# Editing a minibinder against an MJ1316 domain protein

The target is the MJ1316 RNA cyclic group end recognition domain-containing protein from Cystobacterineae.

Target sequence: MSHERFTTSREVYHRIRWDERFNSREFSIGYDAHGETLEEMPFNAFVPDGEIPWHRVWYFKQRHHIVWDRRERLDLLDSSQPPPA

Starting binder sequence: MKSFEEYLKGFKLSKEEREIGKQLYEFFSVLAREGMSSKLVERIGEKAIERVAKEFPGLLKLLREIFKAALRERRRRLREERRKRRAEKKAQ

Computed backbone of the complex, before any changes:
């Protein structure tokens, strides 16, 4: 297994921003505002390296489906279609 | 890697070109520091440069220079990390 390092939220953000196969309008970002609940905003409303630090970004969604999740260590970005089991 | 302002020396870029060039610089800085997969990094980065350079030809040389520097820095950091891990194992 050559995948010992999990993708960071900053990497996922730039992947969605620069990989032309993705439509950024379909994505949203879940983040920890103050440790009580997660909040969610459209991908294009997020300011990289802004007020929300990258370690507070907990998930990315595409059209209502989690495609990256920090807690679960889930990364489905390349599997926007159901992958073979 | 140099700062984006240092890379700008010797290039005459419009405000619009500087803005998108900075966005790509930030992406390439992440590649250098965060250690994305090499195959994924190279494919996305090369296609991003091609796409931007079609619209803004003046950015091609600058972006290629930054991208090459980012890849070299990434390889150097990975090599250094391996050496540190080997040293830590021997010290156990």
């Amino acid at each position: 297994m050559s995948h010992e390092r999990f993708t960071t939220s900053r990497e996922v953000y730039h992947r969605i921003r620069w990989d032309e196969r993705f439509n950024s309008r379909e994505f949203s970002i879940g983040y920890d505002a103050h440790g009580e609940t997660l909040e969610e905003m459209p991908f294009n409303a997020f300011v990289p390296d802004g007020e929300i630090p990258w370690h507070r970004v907990w998930y990315f969604k595409q059209r209502h489906h989690i495609v990256w999740d920090r807690r679960e260590r889930l990364d489905l970005l390349d599997s926007s279609q159901p992958p073979p089991a | 890697m140099k700062s984006f302002e240092e890379y700008l020396k010797g290039f005459k870029l419009s405000k619009e070109e500087r803005e998108i060039g900075k966005q790509l610089y930030e992406f390439f800085s992440v590649l250098a520091r965060e250690g994305m997969s090499s195959k994924l990094v190279e494919r996305i980065g090369e296609k991003a440069i091609e796409r931007v350079a079609k619209e803004f030809p003046g950015l091609l040389k600058l972006l290629r220079e930054i991208f090459k520097a980012a890849l070299r820095e990434r390889r150097r950091r990975l090599r250094e990390e391996r050496r540190k891990r080997r040293a830590e194992k021997k010290a156990q």

All structures and binding effects reported here come from prediction, not measurement.

## 1. Gly35Pro

Binder Gly35 sits in a loop, grazing target Arg5 and Glu11. Taken on its own, Gly35Pro appears to strongly disfavor predicted binding. No reliable pose emerges, so the start remains the running best. Proline restricts the backbone, which may not suit the loop in this sequence context.

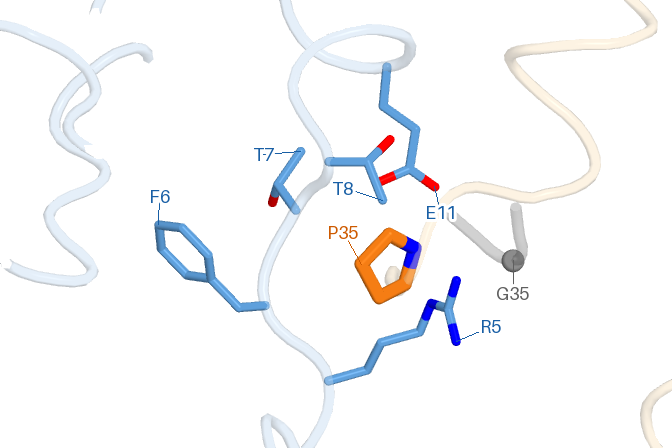
Gly35Pro on the earlier pose, old residue gray and new orange, with target Arg5, Thr7 and Glu11 in blue. These views use one predicted model apiece and draw its polar contacts as dashes; a bond that most other predictions lack is treated as absent in the text.

## 2. Leu24Tyr and Arg43Trp

Binder Leu24, in helix 2, rests against target Trp18, while Arg43, in helix 3, lies near the like-charged target Arg21. Together, Leu24Tyr and Arg43Trp appear to compromise modelled binding severely and are dropped. The variant has no convincing placement. Either larger ring could crowd the interface.

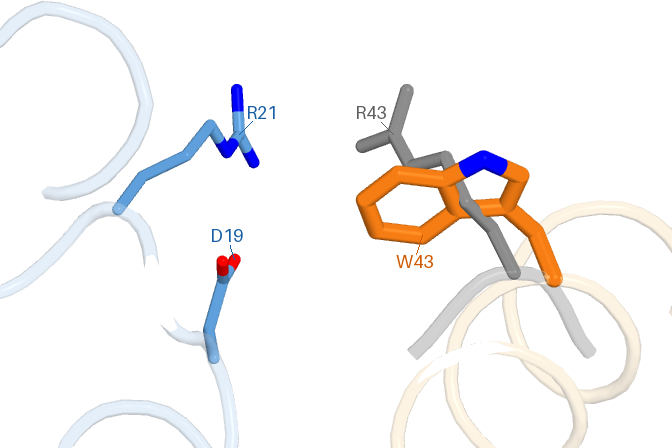
Arg43Trp on the earlier pose, with target Asp19 and Arg21.

## 3. Leu40Ile

Binder Leu40, in helix 3, brushes target Arg15. The predicted outcome of Leu40Ile is essentially no change, and leucine stays. Ile40 makes no lasting contact, and binder Glu34 loses its backbone hydrogen bond to target Arg5, suggesting that these interactions matter little.

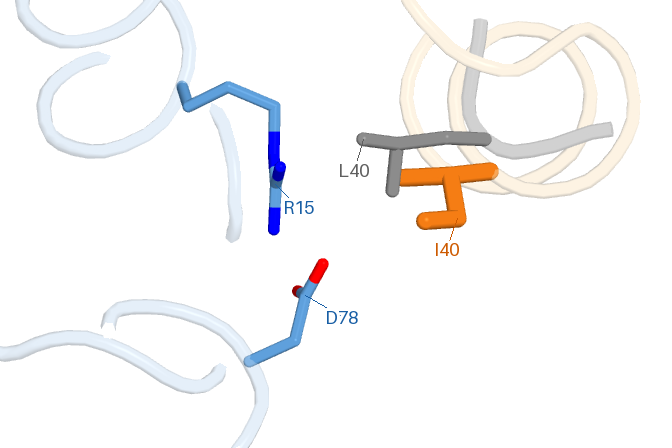
Leu40Ile with target Arg15 and Asp78.

## 4. Phe56Tyr

Binder Phe56, in a loop, has no consistent contact with the target. By itself, Phe56Tyr appears to favor predicted binding and enters the running best.

Tyr56 also stays off the target, but the pose shifts. Binder Glu26 now meets target His14, and binder Phe27 reaches target Arg15 and Asp19. Hydrogen bonds from binder Gln23 to target Arg17 and binder Glu34 to target Arg5 disappear, as does binder Val30's contact with target Arg10. The benefit is probably indirect, and the contacts do not explain how the added hydroxyl causes it.

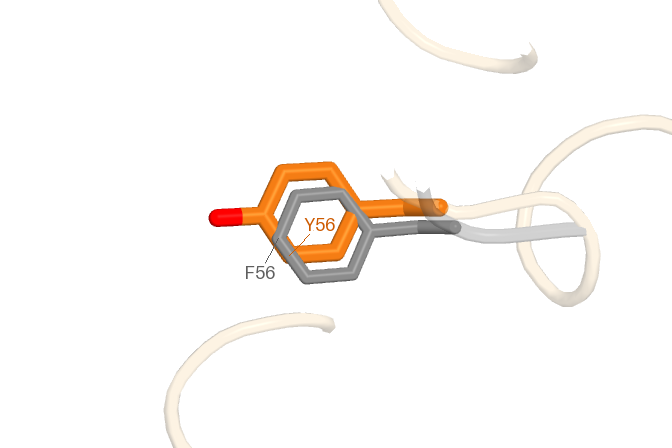
Phe56Tyr, with the old binder laid onto the new pose.

## 5. Gln23Val and Lys47Arg

Binder Gln23, in helix 2, lies against target His14 and Trp18, and Lys47, in helix 3, against target Glu20. Gln23Val with Lys47Arg appears to compromise computed binding badly, and neither is kept. No dependable pose is found. Arginine preserves the charge, so suspicion leans toward valine, which is shorter than glutamine and less suited to helices, but the edits are not separated.

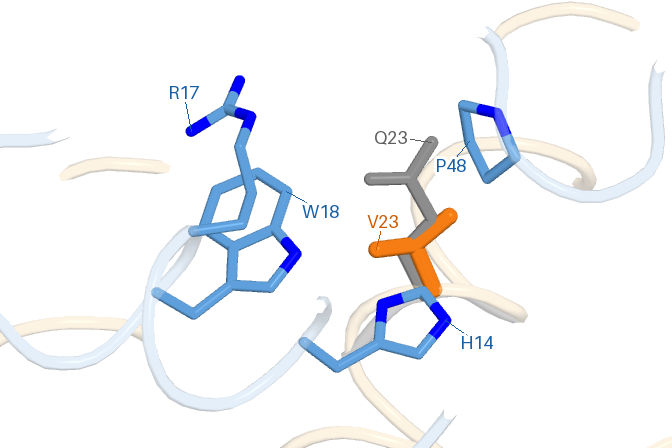
Gln23Val on the earlier pose, with target His14, Arg17 and Trp18.

## 6. Glu34Gln and Gly35Pro

In the binder's loop, Glu34 forms a salt bridge with target Arg15 but sits near the negative target Asp78; Gly35 now has no stable contact. The predicted outcome of Glu34Gln with Gly35Pro is an improvement, and both are carried forward.

Gln34 packs against and hydrogen-bonds to target Arg15, Pro35 skims target Glu4, and binder Glu26 gains contact with target Arg10. The neutral amide plausibly holds the arginine without repelling the aspartate. Proline fares badly in variant 1, so its effect seems to depend on its neighbor or the shifted pose.

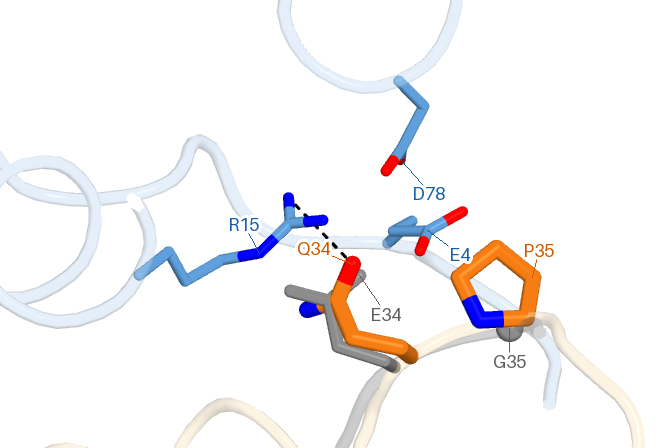
Glu34Gln and Gly35Pro with target Glu4, Arg15 and Asp78.

## 7. Gln23Phe and Arg51Met

Binder Gln23 contacts target His14 and hydrogen-bonds to target Trp18. Binder Arg51, in helix 3, touches that tryptophan and hydrogen-bonds to the backbone of target Arg17 despite their like charges. Taken together, Gln23Phe and Arg51Met appear to disfavor predicted binding heavily and are discarded. The binder adopts a different pose in which neither new residue holds a contact, possibly because neither side chain can replace the lost hydrogen bonds.

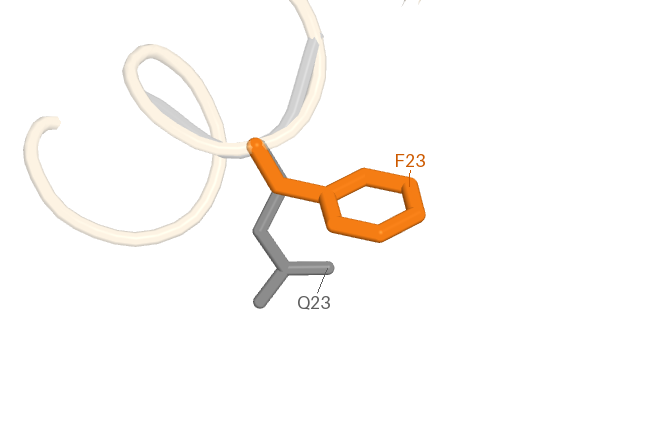
Gln23Phe, with the old binder laid onto the new pose.

## 8. Gly21Val and Val30Gly

In binder helix 2, Gly21 makes no regular target contact, while Val30 leans on target Glu11 and Arg15. Gly21Val with Val30Gly appears to boost modelled binding greatly, giving a new running best.

Val21 stays off the target and Gly30 only grazes target Glu11. Binder Lys22 gains a salt bridge with target Asp49, and binder Arg33 trades its bridge with target Glu11 for packing against target Arg5. Packing is lost between binder Ile20 and target Trp18, and between binder Gln34 and target Arg15. Valine may steady the binder's fold while glycine lets the helix settle differently, but neither can be credited alone.

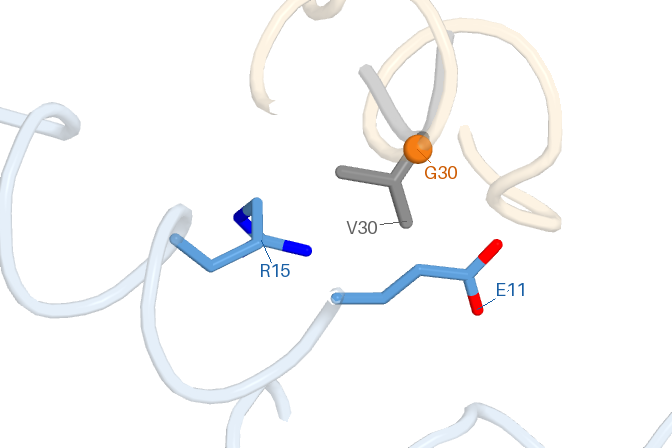
Val30Gly with target Glu11 and Arg15.

## 9. Phe27Leu and Gln34Glu

Binder Phe27, in helix 2, spans target His14, Arg15, Trp18 and Asp19, and binder Gln34 hydrogen-bonds to target Arg15. The computed outcome of Phe27Leu with Gln34Glu is a large loss, so neither is retained. The complex has no trustworthy pose. Leucine probably covers less of this patch than the ring, and glutamate may restore repulsion with target Asp78.

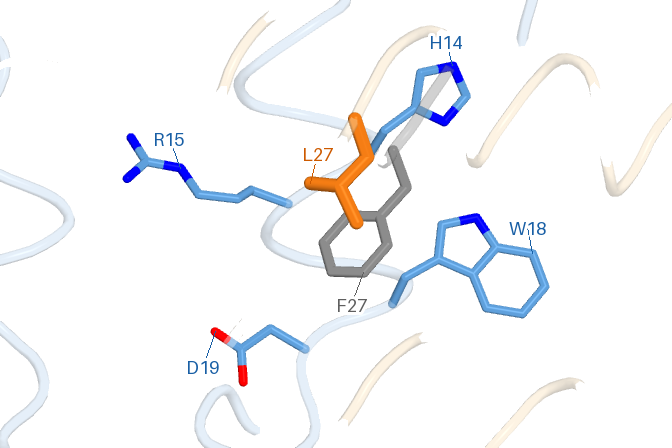
Phe27Leu with target His14, Arg15, Trp18 and Asp19.

## 10. Glu26Asn and Arg51Glu

Binder Glu26, in helix 2, touches target His14 and forms a salt bridge with target Arg10; binder Arg51 bonds to the target Arg17 backbone. As a pair, Glu26Asn and Arg51Glu appear to disfavor predicted binding sharply and are set aside. No clear pose results. Glutamate might seem a better neighbor for target Arg17, but it cannot donate a hydrogen bond to the backbone, and asparagine cannot form a salt bridge.

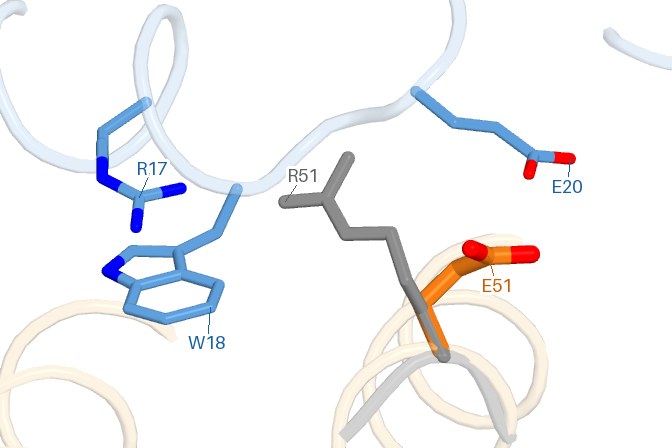
Arg51Glu on the earlier pose, with target Arg17, Trp18 and Glu20.

## 11. Gln23Ile and Glu26Tyr

Binder Gln23 and Glu26 both touch target His14 and make polar links to target Trp18 and Arg10, respectively. Gln23Ile with Glu26Tyr appears to compromise modelled binding severely, and the running best stands.

In a shifted pose, Ile23 meets target Arg10 and His14, while Tyr26 has no steady partner. Binder Leu24, Phe27 and Lys22 lose contact with target Trp18, His14 and Asp49, respectively. New salt bridges, from binder Arg43 to target Glu20 and binder Glu55 to target Arg17, apparently cannot compensate.

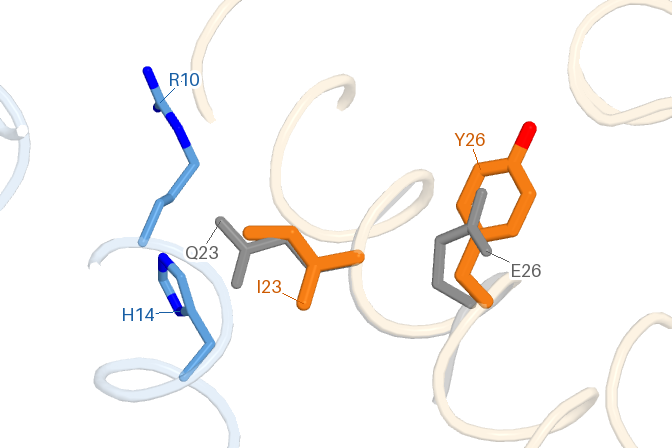
Gln23Ile and Glu26Tyr with target Arg10 and His14, the old binder laid onto the new pose.

## 12. Leu31Asp and Leu40Phe

Binder Leu31, in helix 2, lightly touches target Arg15, and binder Leu40 now brushes target Arg21. The predicted outcome of Leu31Asp with Leu40Phe is a large loss, and both leucines stay. The binder docks differently, with Phe40 against target Glu11, His14 and Arg15, and Asp31 just reaching target Arg10. Added charge or bulk may disturb the packing of the binder's own helices.

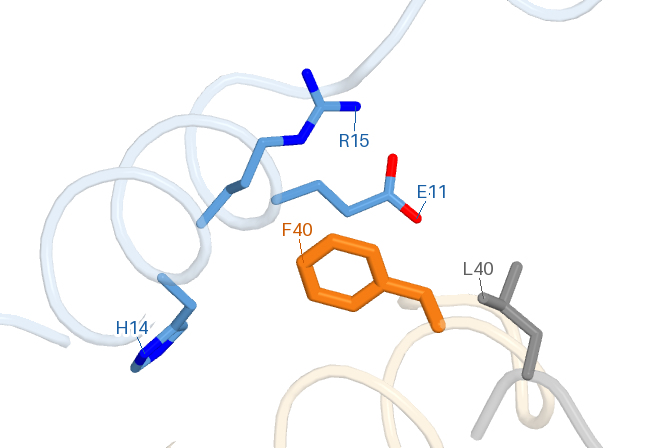
Leu40Phe with target Glu11, His14 and Arg15, the old binder laid onto the new pose.

## 13. Gln23Glu and Gln34Ser

Binder Gln23 and Gln34 hydrogen-bond to target Trp18 and Arg15, respectively. Taken together, Gln23Glu and Gln34Ser appear to disfavor computed binding and are not adopted.

Glu23 keeps glutamine's contacts, but Ser34 scarcely reaches target Arg15. Binder Met36 gains packing against target Arg15 and Asp78, and binder Arg33 regains its bridge with target Glu11. Serine may be too short for the hydrogen bond, though the new charge at position 23 could also contribute.

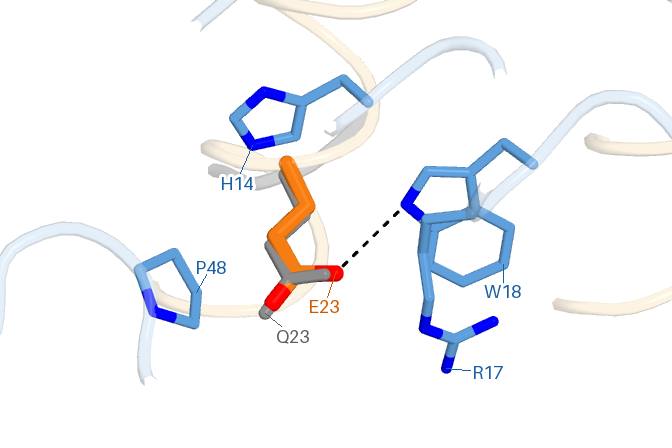
Gln23Glu with target His14, Arg17 and Trp18.

## 14. Lys47Leu and Arg51Gln

Binder Lys47 rests on target Glu20, and binder Arg51 bonds to the target Arg17 backbone. Lys47Leu with Arg51Gln appears to compromise predicted binding greatly, and both are dropped. No credible pose remains. Removing positive charge near target Glu20 may be costly, and glutamine may not reach the backbone.

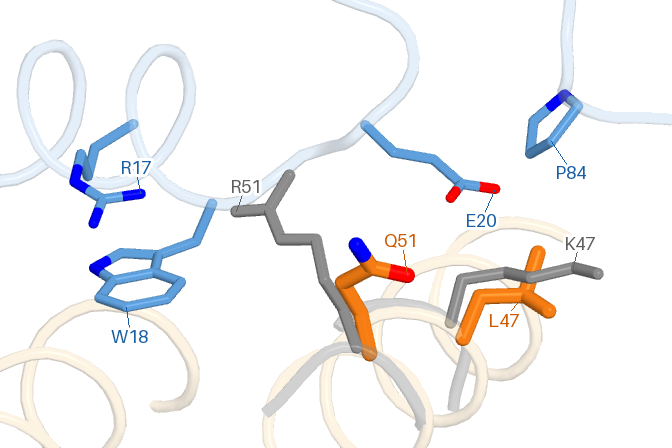
Lys47Leu and Arg51Gln on the earlier pose, with target Arg17, Trp18 and Glu20.

## 15. Glu26Gln and Phe27Tyr

Binder Glu26 pairs with target Arg10, while binder Phe27 covers target His14, Arg15, Trp18 and Asp19. The modelled outcome of Glu26Gln with Phe27Tyr is a large loss, leaving the running best unchanged. Both new residues keep the old packing partners, and binder Gln34 adds packing against target Arg15, but the salt bridge is gone. That loss, or the cost of burying tyrosine's hydroxyl, could explain the result.

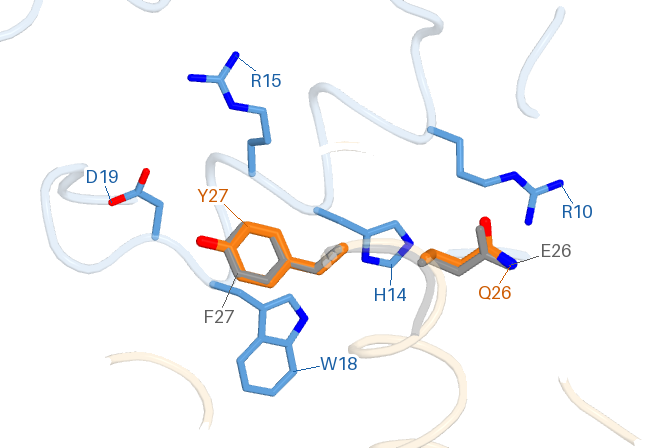
Glu26Gln and Phe27Tyr with target Arg10, His14, Arg15, Trp18 and Asp19.

## 16. Gln23Trp and Ala48Met

Binder Gln23 hydrogen-bonds to target Trp18, which binder Ala48, in helix 3, only skims. In combination, Gln23Trp and Ala48Met appear to disfavor predicted binding strongly and are rejected. The variant finds no reliable placement, perhaps because larger side chains crowd the target tryptophan.

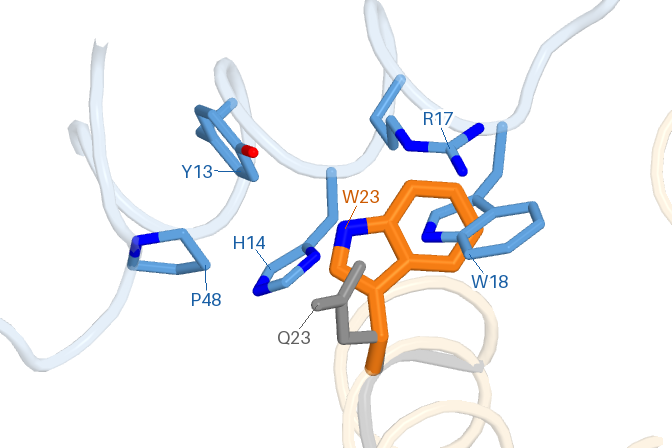
Gln23Trp on the earlier pose, with target His14, Arg17 and Trp18.

## 17. Arg33Glu

Binder Arg33, in helix 2, lies against the like-charged target Arg5. Arg33Glu appears to be neutral for predicted binding, so arginine stays. Glu33 keeps the packing but forms no salt bridge, suggesting that charge matters little here.

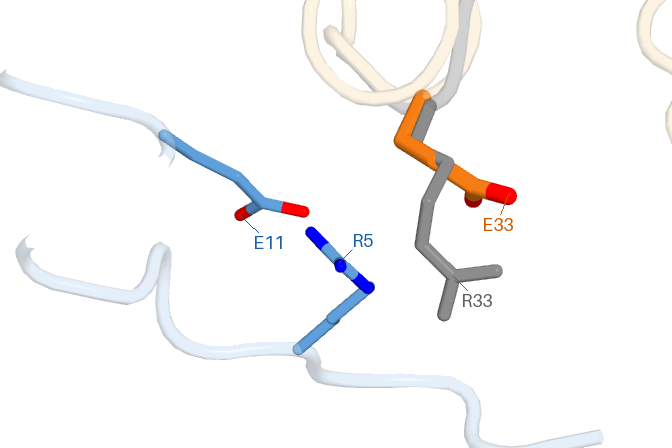
Arg33Glu with target Arg5 and Glu11.

## 18. Lys47Tyr

Binder Lys47 contacts target Glu20. The predicted outcome of Lys47Tyr for engagement of the target is a large loss, and lysine is retained. No convincing pose emerges. A flexible, positive side chain probably suits this acidic neighbor better than a bulky neutral ring.

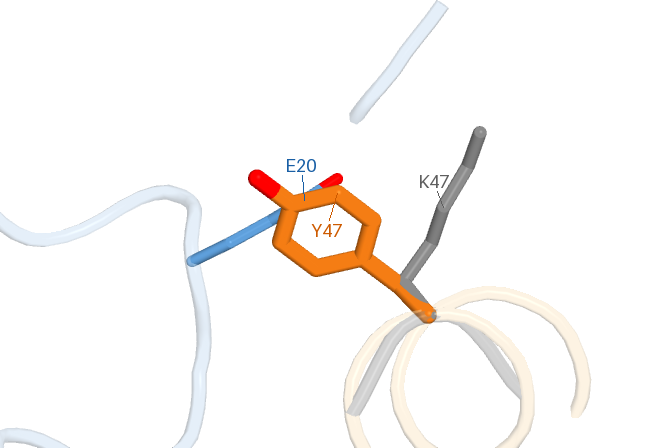
Lys47Tyr on the earlier pose, with target Glu20.

## The final design and what the target wants

The best design carries Gly21Val, Val30Gly, Glu34Gln, Gly35Pro and Phe56Tyr. It is predicted to bind far better than the start, with a confidently modelled interface.

Final binder sequence: MKSFEEYLKGFKLSKEEREIVKQLYEFFSGLARQPMSSKLVERIGEKAIERVAKEYPGLLKLLREIFKAALRERRRRLREERRKRRAEKKAQ

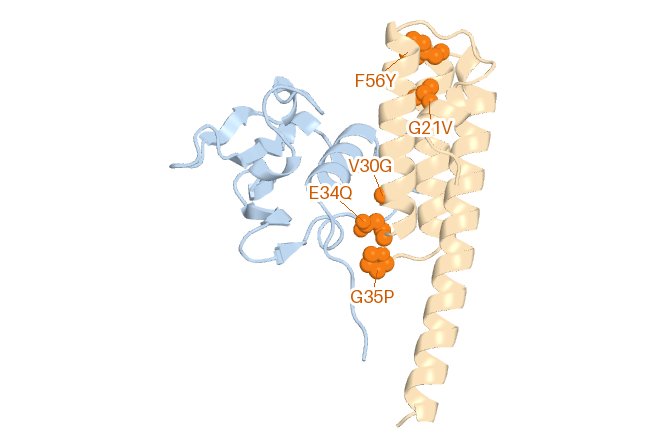
The final complex, target pale blue and binder pale orange, with side chains that differ from the start as orange spheres.

The predictions favor a binder that surrounds target Trp18 with hydrophobic Leu24, Phe27 and Val52, plus a hydrogen-bonding Gln23. Around this center, they favor an acid at binder position 26 for target Arg10 and a neutral amide at 34 for target Arg15. Helix 3 fares best with Lys47 beside target Glu20 and Arg51 reaching the target Arg17 backbone. Binder Lys22 pairs with target Asp49 and binder Ile44 rests on target Asp19 and Arg21, though neither is varied.

The predictions also favor binder Tyr56 and the pairing of Val21 with Gly30, despite their scant target contact. They disfavor tyrosine at binder position 47, and variants that make 23 hydrophobic, add bulk around target Trp18, or remove the charge at 26 or 51. Most of these preferences come from paired edits, so each position's share remains uncertain.